# Reading a nanobody interface, mutation by mutation

The starting design is a nanobody (VHH) modelled against an Arm DNA-binding domain-containing protein from Ruegeria. Structures and outcomes alike are computed, so every binding effect is a prediction.

Target sequence: MFKLAKRAVEGLSIEAKEYLVWDRDMRGFGLRLYPSNKKTYPVQYRAGRRTRRITIGQHGVLTVEEARTQAKQPLGDVARVGPFR

Starting design: QVQLQESGGGLVQAGGSLRLSCAASGGDFRKLILAWFRQAPGKAREFAAGITPNGDVTDYEDSVKGRFTISRDNAKNTMYLQMNSLKPEDTAVYYCAAVPLGSGEIGSEEPYYSYWGKGTQVTVSS

Predicted complex (target, then binder):
């Protein structure tokens, strides 16, 4: 969807419902925005036939660059067993 | 729900300029993340530019950065792509694409743009 850089993470507006924006460059890495203005970094990947989604951390505790770096570990593991779909 | 229609494509000399328009109907335009994609002959469709619902944040593929400018007019339900300093390599069918904020994303297994136009041809001659 969008390259998640600091400007994008901090520039996206809150809405009445929580929503997700997926990173254009790192497949399966995203940003979840809550109505409270809380922002978290999910990672989504396939483990066998299942799709899994975990939360890396919260924006403000982590920068987007730190979260992207941490996301490489679970996404790297998925790459060894098959592509993200 | 959301229907997208591109216009403004055509034939242009290298170094020239062209502006594409994407008119949207249905849904709530103010809630849409919008993008331009392009597909050159024999190649996969690729992201070119994207814009947030309020227009404050833009994103560009490296090959078009500095030459293309994406914009939107929420009063007219229209997105634009200003293409300057055009090169023969920019020859492609250009598609507008949209995804509503919150649409299917919480329970979705695959993130992607949900709505697509039919495309408009841009041809850049030497």
């Amino acid at each position: 969807m969008f390259k998640l850089a600091k400007r994008a993470v901090e520039g996206l507006s809150i809405e009445a419902k929580e929503y997700l924006v997926w990173d254009r460059d790192m497949r399966g890495f995203g940003l979840r925005l809550y109505p409270s203005n809380k922002k978290t970094y999910p990672v989504q990947y396939r483990a066998g036939r299942r799709t899994r989604r975990i939360t890396i951390g919260q924006h403000g505790v982590l920068t987007v660059e730190e979260a992207r770096t941490q996301a490489k570990q679970p996404l790297g593991d998925v790459a060894r067993v098959g592509p993200f779909r | 729900q959301v229907q997208l229609q591109e216009s403004g494509g055509g034939l242009v000399q290298a170094g020239g300029s062209l502006r594409l328009s994407c008119a949207a109907s249905g849904g709530d335009f103010r809630k849409l993340i919008l993008a331009w994609f392009r597909q050159a002959p024999g190649k996969a469709r690729e992201f070119a530019a994207g814009i947030t619902p309020n227009g404050d944040v833009t994103d560009y593929e490296d090959s078009v950065k500095g030459r293309f400018t994406i914009s939107r007019d929420n009063a007219k339900n229209t997105m634009y792509l200003q293409m300057n300093s055009l090169k023969p390599e920019d020859t492609a069918v250009y598609y507008c694409a949209a995804v509503p904020l919150g649409s299917g994303e919480i329970g979705s297994e695959e993130p992607y743009y949900s709505y697509w136009g039919k495309g408009t041809q841009v041809t850049v001659s030497s």

Numbering is sequential along each chain, with no antibody scheme. Residues belong to the binder unless marked as the target's.

The binder gathers around the target's N-terminus: I33, T52, V57 and D59 touch target F2, while V99 and Y113 touch target M1. K31 forms a salt bridge with target E15, and D59 with target R24. This design is the first lead.

## 1. I33->V/S108->A

Problem: I33 in CDR1 rests on target F2, and S108 in CDR3 has no steady contact. What does I33->V/S108->A do to the predicted strength of the complex?

Solution: It strengthens it, and both mutations carry forward. The pose shifts, with V33 touching target M1 and F2, and A108 target M1 and R24. G104 and E105 gain hydrogen bonds to target L20 and W22 respectively, while Y113 loses its bond to target M1. Smaller or less polar side chains may let CDR3 settle, but neither mutation can claim the credit alone.

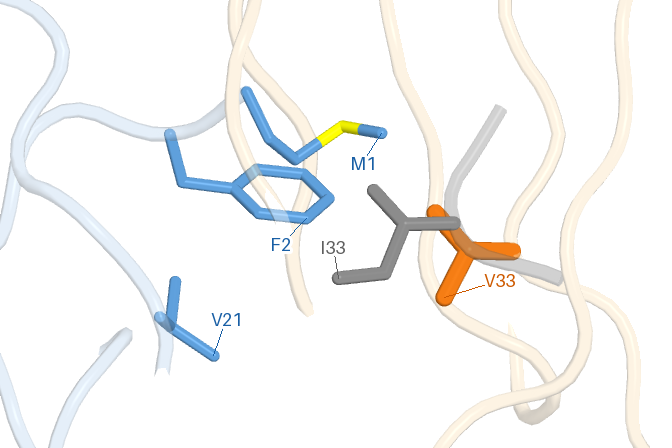
I33->V beside target M1, F2 and V21, with the old side chain gray, the new one orange and target residues blue. The close-ups each come from a single predicted structure, whose polar contacts are dashed; some don't hold up in repeat predictions, and the text doesn't count them.

## 2. D59->Y

Problem: D59 in CDR2 touches target F2, hydrogen-bonds to the target K3 backbone and pairs with target R24. How does D59->Y stack up against the current lead on predicted binding?

Solution: Far behind it. The candidate has no reliable pose. Tyrosine cannot form the salt bridge and probably crowds this site.

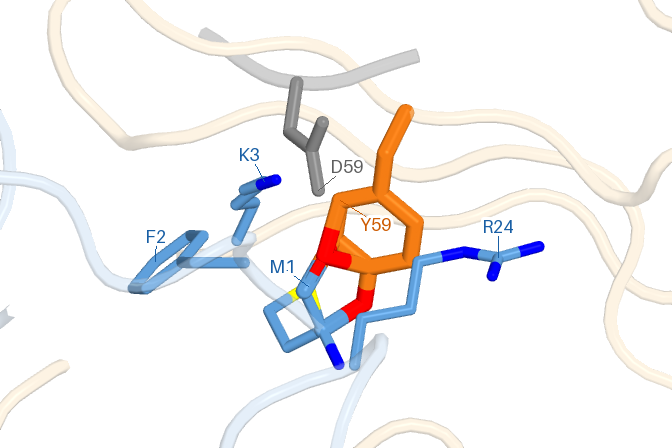
D59->Y with target M1, F2, K3 and R24.

## 3. L101->R/G102->S

Problem: In CDR3, L101 lies against target E15 and Y19, while G102 grazes target E15, E18 and Y19. Is the interaction likely to be reinforced by L101->R/G102->S?

Solution: No, likely undermined badly. No dependable arrangement emerges, despite acidic target residues that might attract arginine. Lost leucine packing or lost glycine flexibility could be responsible.

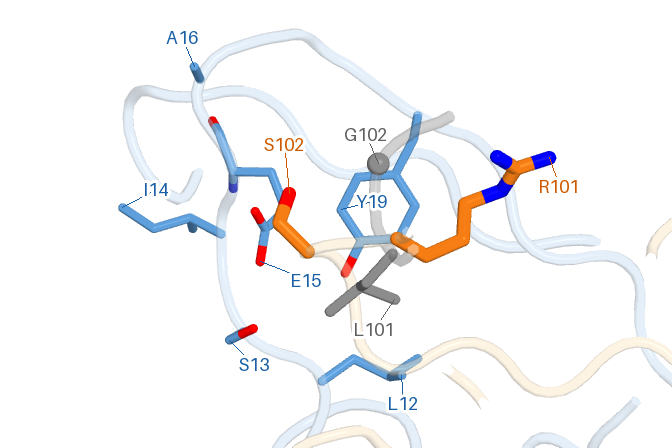
L101->R/G102->S laid onto the earlier pose, near target S13, E15 and Y19.

## 4. V57->L

Problem: V57 in CDR2 contacts target F2, A8 and G11. Would V57->L be expected to bind weaker than the current lead, or stronger?

Solution: Stronger, most likely, and it becomes the current lead. L57 keeps those contacts and adds target R7 and L12. The longer hydrophobic side chain probably fills the space beside the target's helix better. Elsewhere, E109 gains contact with target P83, and I106 leaves target M1.

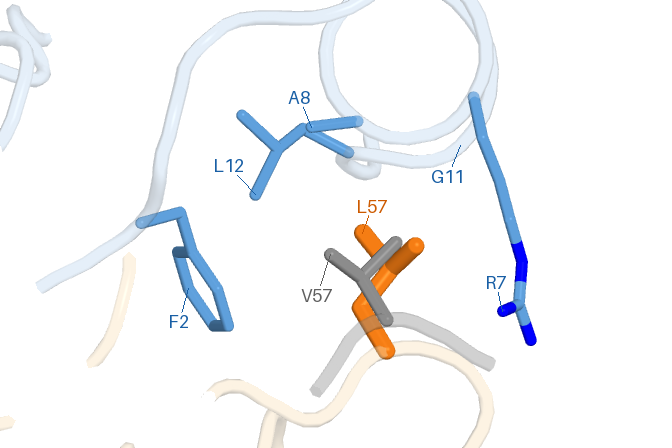
V57->L among target F2, R7, A8, G11 and L12.

## 5. G50->K/A108->L

Problem: G50 in CDR2 only brushes target M1 and F2, and A108 sits against target M1 and R24. Does G50->K/A108->L weaken or strengthen the modelled association?

Solution: It weakens it greatly, leaving no trustworthy pose. Both mutations add bulk near the target's N-terminus, so crowding is plausible, though either could be the cause.

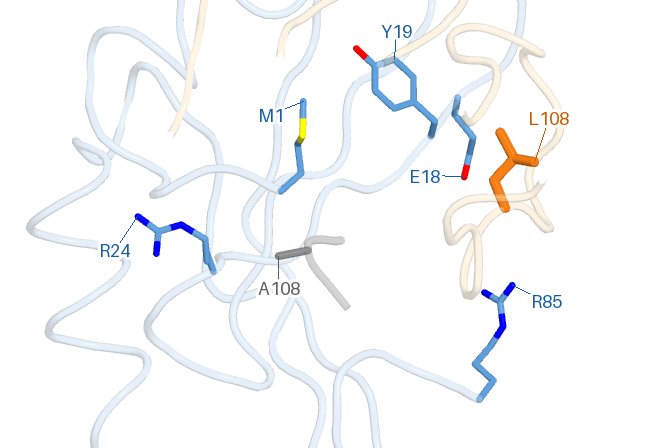
A108->L laid onto the earlier pose, near target M1, Y19 and R24.

## 6. E105->S/E109->D

Problem: In CDR3, E105 packs against and hydrogen-bonds to target W22, and forms a salt bridge with target R53. E109 pairs with target R27 and touches target P83. How would E105->S/E109->D change the predicted interaction?

Solution: It would weaken it. S105 keeps only the hydrogen bond, and D109 only its salt bridge. Losing the pairing with target R53 may matter, but both shorter side chains also give up packing.

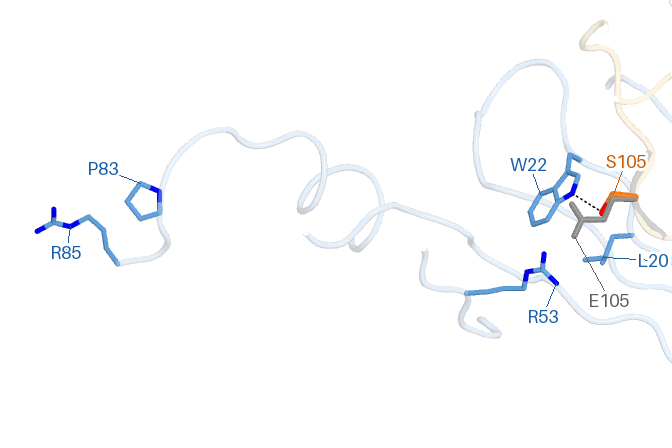
E105->S with target L20, W22 and R53.

## 7. D56->G

Problem: D56 in CDR2 hydrogen-bonds through its backbone to target R7. What does D56->G do to the computed strength of the complex?

Solution: It weakens it. The backbone bond survives, but E109 and Y112 lose touch with target P83. Local contacts do not explain the result; glycine may make the loop too flexible.

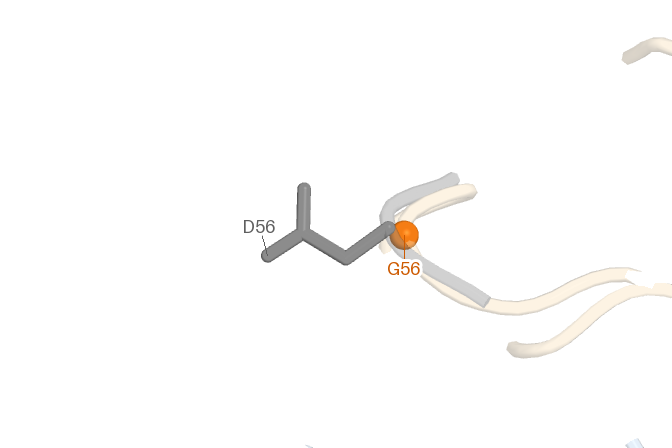
D56->G, with no target residue close enough to be drawn.

## 8. I51->N

Problem: I51 in CDR2 makes only glancing contact with target M1 and F2. Where does I51->N stand against the current lead on predicted binding?

Solution: Behind it. N51 skims only target F2, D56 loses its bond to target R7, and L57 leaves target R7 and G11. Isoleucine probably braces CDR2 from within, a job poorly suited to polar asparagine.

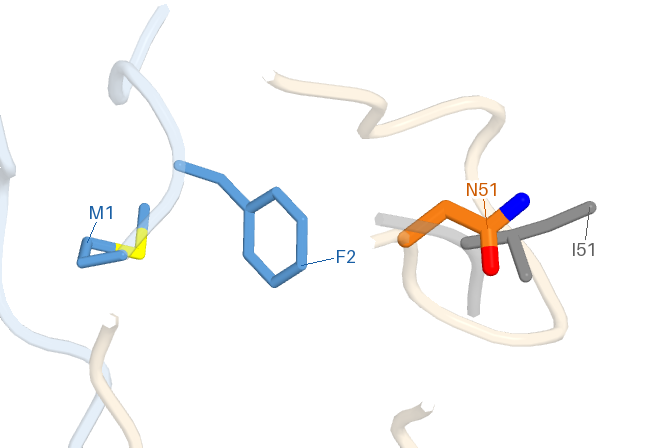
I51->N near target M1 and F2.

## 9. E105->D

Problem: E105 engages target W22 and pairs with target R53. Is the interaction likely to be reinforced by E105->D?

Solution: No, likely undermined. D105 holds on to target W22 and touches target L20, but the salt bridge disappears, as does the backbone bond between G104 and target L20. Serine also lacked that bridge, suggesting that it needs glutamate's reach as well as its charge.

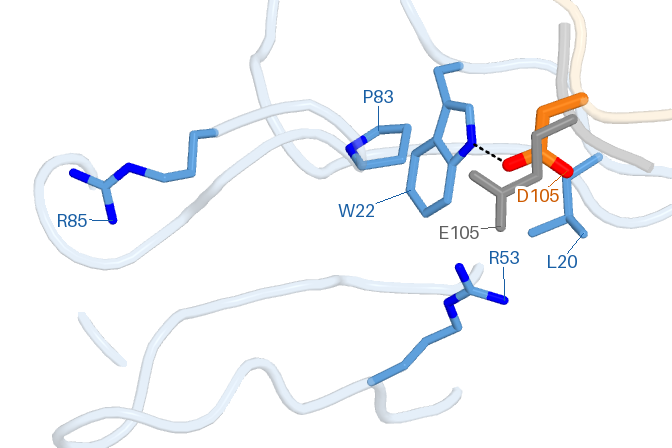
E105->D with target L20, W22 and R53.

## 10. G50->I

Problem: G50 has no side chain and scarcely meets target M1 and F2. Would G50->I be expected to bind weaker than the current lead, or stronger?

Solution: Weaker, most likely. I50 does pack against both residues, but V33 loses target M1, A108 loses target R24 and E109 loses target P83. The added bulk seems to displace its neighbours' contacts.

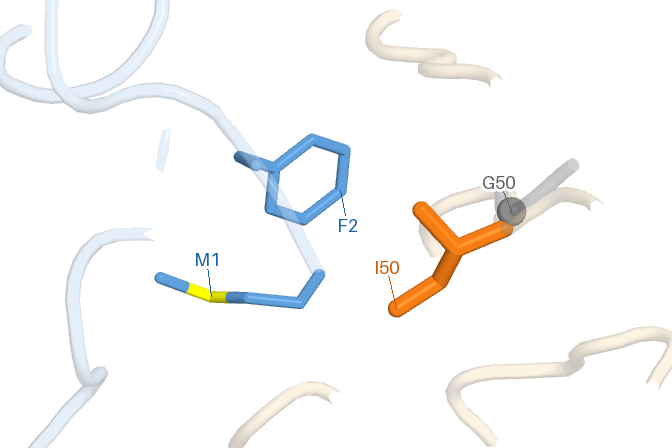
G50->I beside target M1 and F2.

## 11. G50->A/L57->K

Problem: G50 lies near the target's N-terminus, and L57 nestles among target F2, R7, A8, G11 and L12. Does G50->A/L57->K weaken or strengthen the modelled association?

Solution: It weakens it sharply, and the candidate finds no convincing placement. Lysine brings charge to a largely nonpolar patch beside target R7, and even alanine may crowd position 50. Their effects cannot be separated.

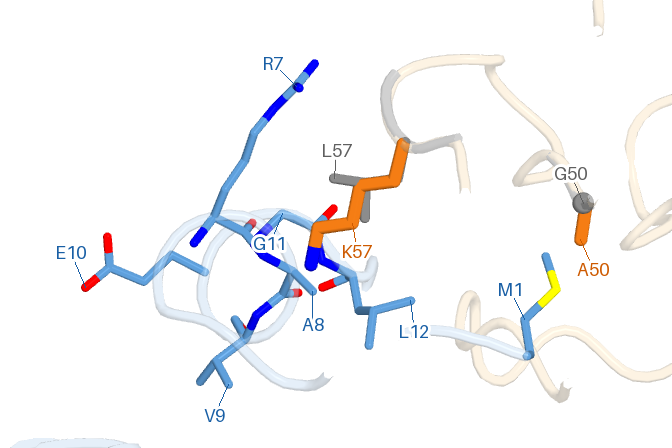
G50->A/L57->K laid onto the earlier pose, near target M1, R7, A8, G11 and L12.

## 12. D59->N

Problem: D59 touches target F2, bonds to the target K3 backbone and forms a salt bridge with target R24. How would D59->N change the predicted interaction?

Solution: It would weaken it. N59 hydrogen-bonds to target R24 and the target M1 backbone, but the salt bridge is gone. F47 also leaves target R24, and L57 leaves target G11 and L12. Asparagine is about aspartate's size, so the charge probably matters, which also fits the tyrosine result.

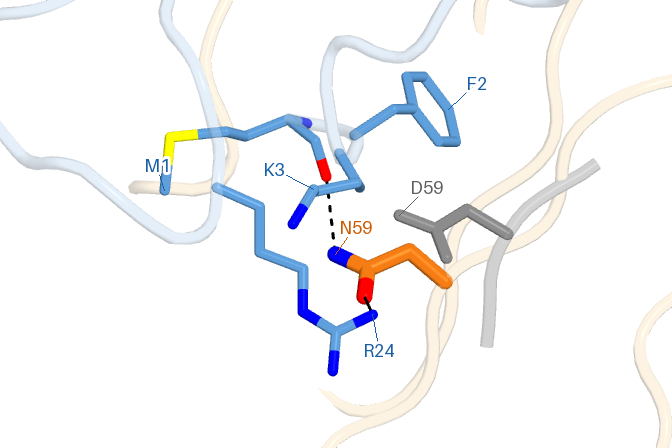
D59->N with target M1, F2, K3 and R24.

## 13. P111->K

Problem: P111 in CDR3 has no lasting contact with the target. What does P111->K do to the predicted strength of the complex?

Solution: It strengthens it, and this candidate becomes the current lead. K111 makes no steady contact either. F47 gains target F2, L57 gains target M1 and I106 gains target V21, while V33 loses target M1, and E109 and Y112 lose target P83. The effect looks indirect: removing proline's rigid ring may let CDR3 settle differently.

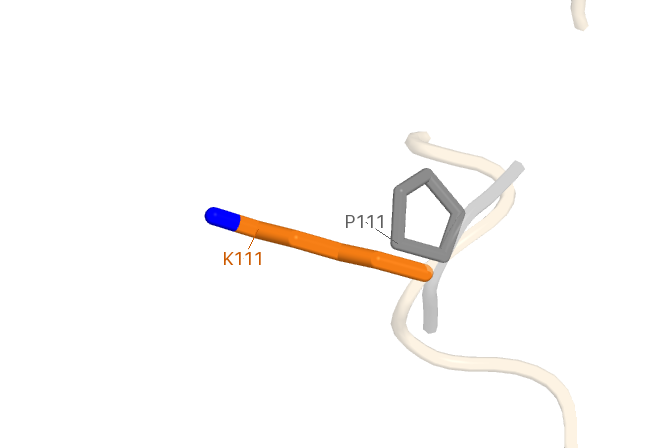
P111->K, with no target residue near enough to be drawn.

## 14. A108->S

Problem: A108 now rests on target F2 and R24. How does A108->S, restoring the starting residue, stack up against the current lead on predicted binding?

Solution: Behind it. S108 keeps only target R24, and I106 also loses target F2, although V33 regains target M1. A polar hydroxyl probably suits the phenylalanine ring less well than alanine's plain methyl group.

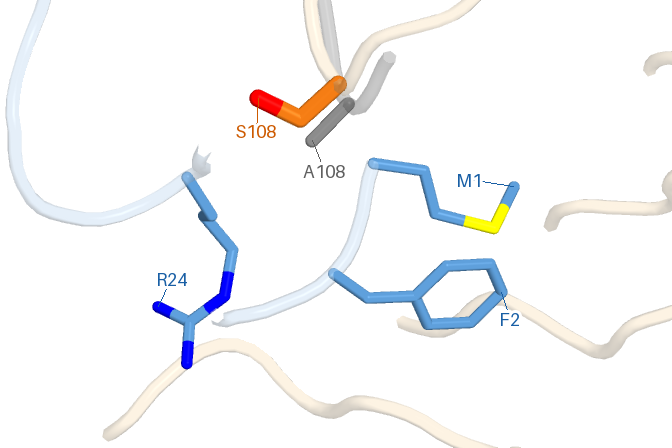
A108->S near target M1, F2 and R24.

## 15. Y112->M

Problem: Y112 in CDR3 leans on target W22. Is the interaction likely to be reinforced by Y112->M?

Solution: No, likely undermined severely. M112 hardly reaches target W22, and contacts around target M1 and F2 are reshuffled. Flexible methionine is hydrophobic, but apparently cannot replace a broad aromatic ring against tryptophan.

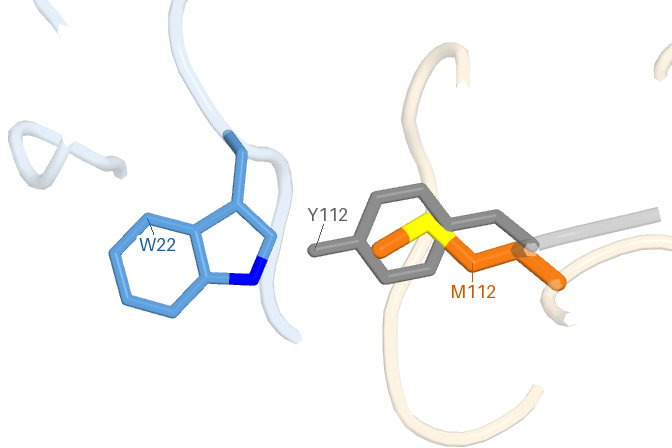
Y112->M beside target W22.

## 16. L101->T

Problem: L101 spans target E15 and Y19. Would L101->T be expected to bind weaker than the current lead, or stronger?

Solution: Weaker, most likely. T101 retains target E15 but loses target Y19. Leucine's nonpolar reach probably suits the tyrosine ring, consistent with the earlier candidate carrying arginine here.

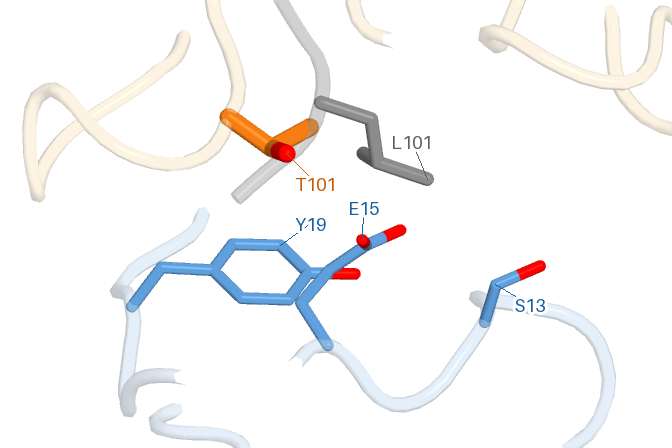
L101->T with target S13, E15 and Y19.

## 17. A108->F

Problem: The methyl group of A108 meets target F2 and R24. Does A108->F weaken or strengthen the modelled association?

Solution: It weakens it greatly. F108 merely grazes target M1 and R27. T58 loses its backbone bond to target M1, L57 leaves target G11 and I106 leaves target F2. The ring seems too large, as leucine may have been.

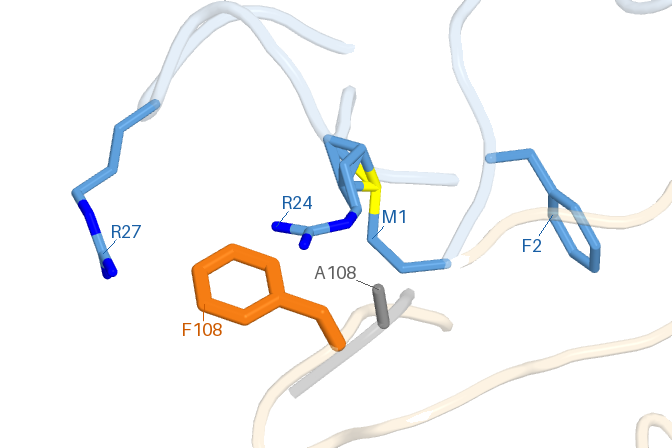
A108->F with target M1, F2, R24 and R27.

## What this target wants from a binder

The best design is candidate 13, carrying I33->V/V57->L/S108->A/P111->K. It has a confidently modelled interface and is predicted to bind far better than the start.

Final design: QVQLQESGGGLVQAGGSLRLSCAASGGDFRKLVLAWFRQAPGKAREFAAGITPNGDLTDYEDSVKGRFTISRDNAKNTMYLQMNSLKPEDTAVYYCAAVPLGSGEIGAEEKYYSYWGKGTQVTVSS

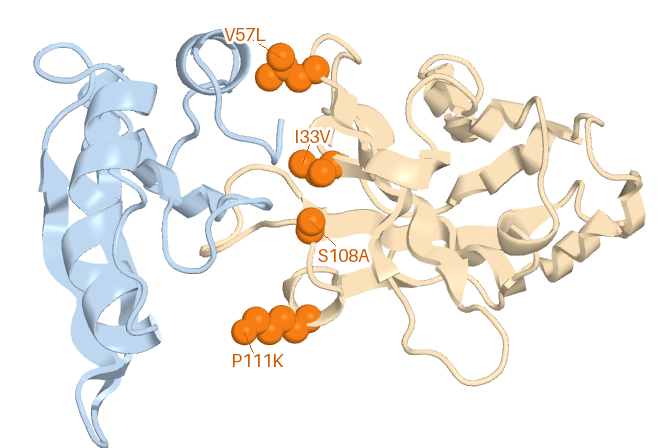
The whole final complex, target pale blue and binder pale orange, with side chains that differ from the start as orange spheres.

The predictions favor close nonpolar packing around the target's N-terminus and neighbouring helix, with leucine at 57, alanine at 108 and glycine leaving room at 50. I51 and D56 seem worth keeping to support CDR2.

Along the target's strand, the backbones of G104 and I106 bond to target L20, and that of I106 also to target W22. Here the models prefer leucine at 101 against target Y19 and aromatic tyrosine at 112 against target W22. They also favor aspartate at 59 for target R24, glutamate at 105 to reach target R53, and lysine over proline at 111, outside the contact surface.

The predictions argue against adding bulk at 50 or 108, removing the charge at 59, shortening 101 or 105, and making 51 or 108 polar.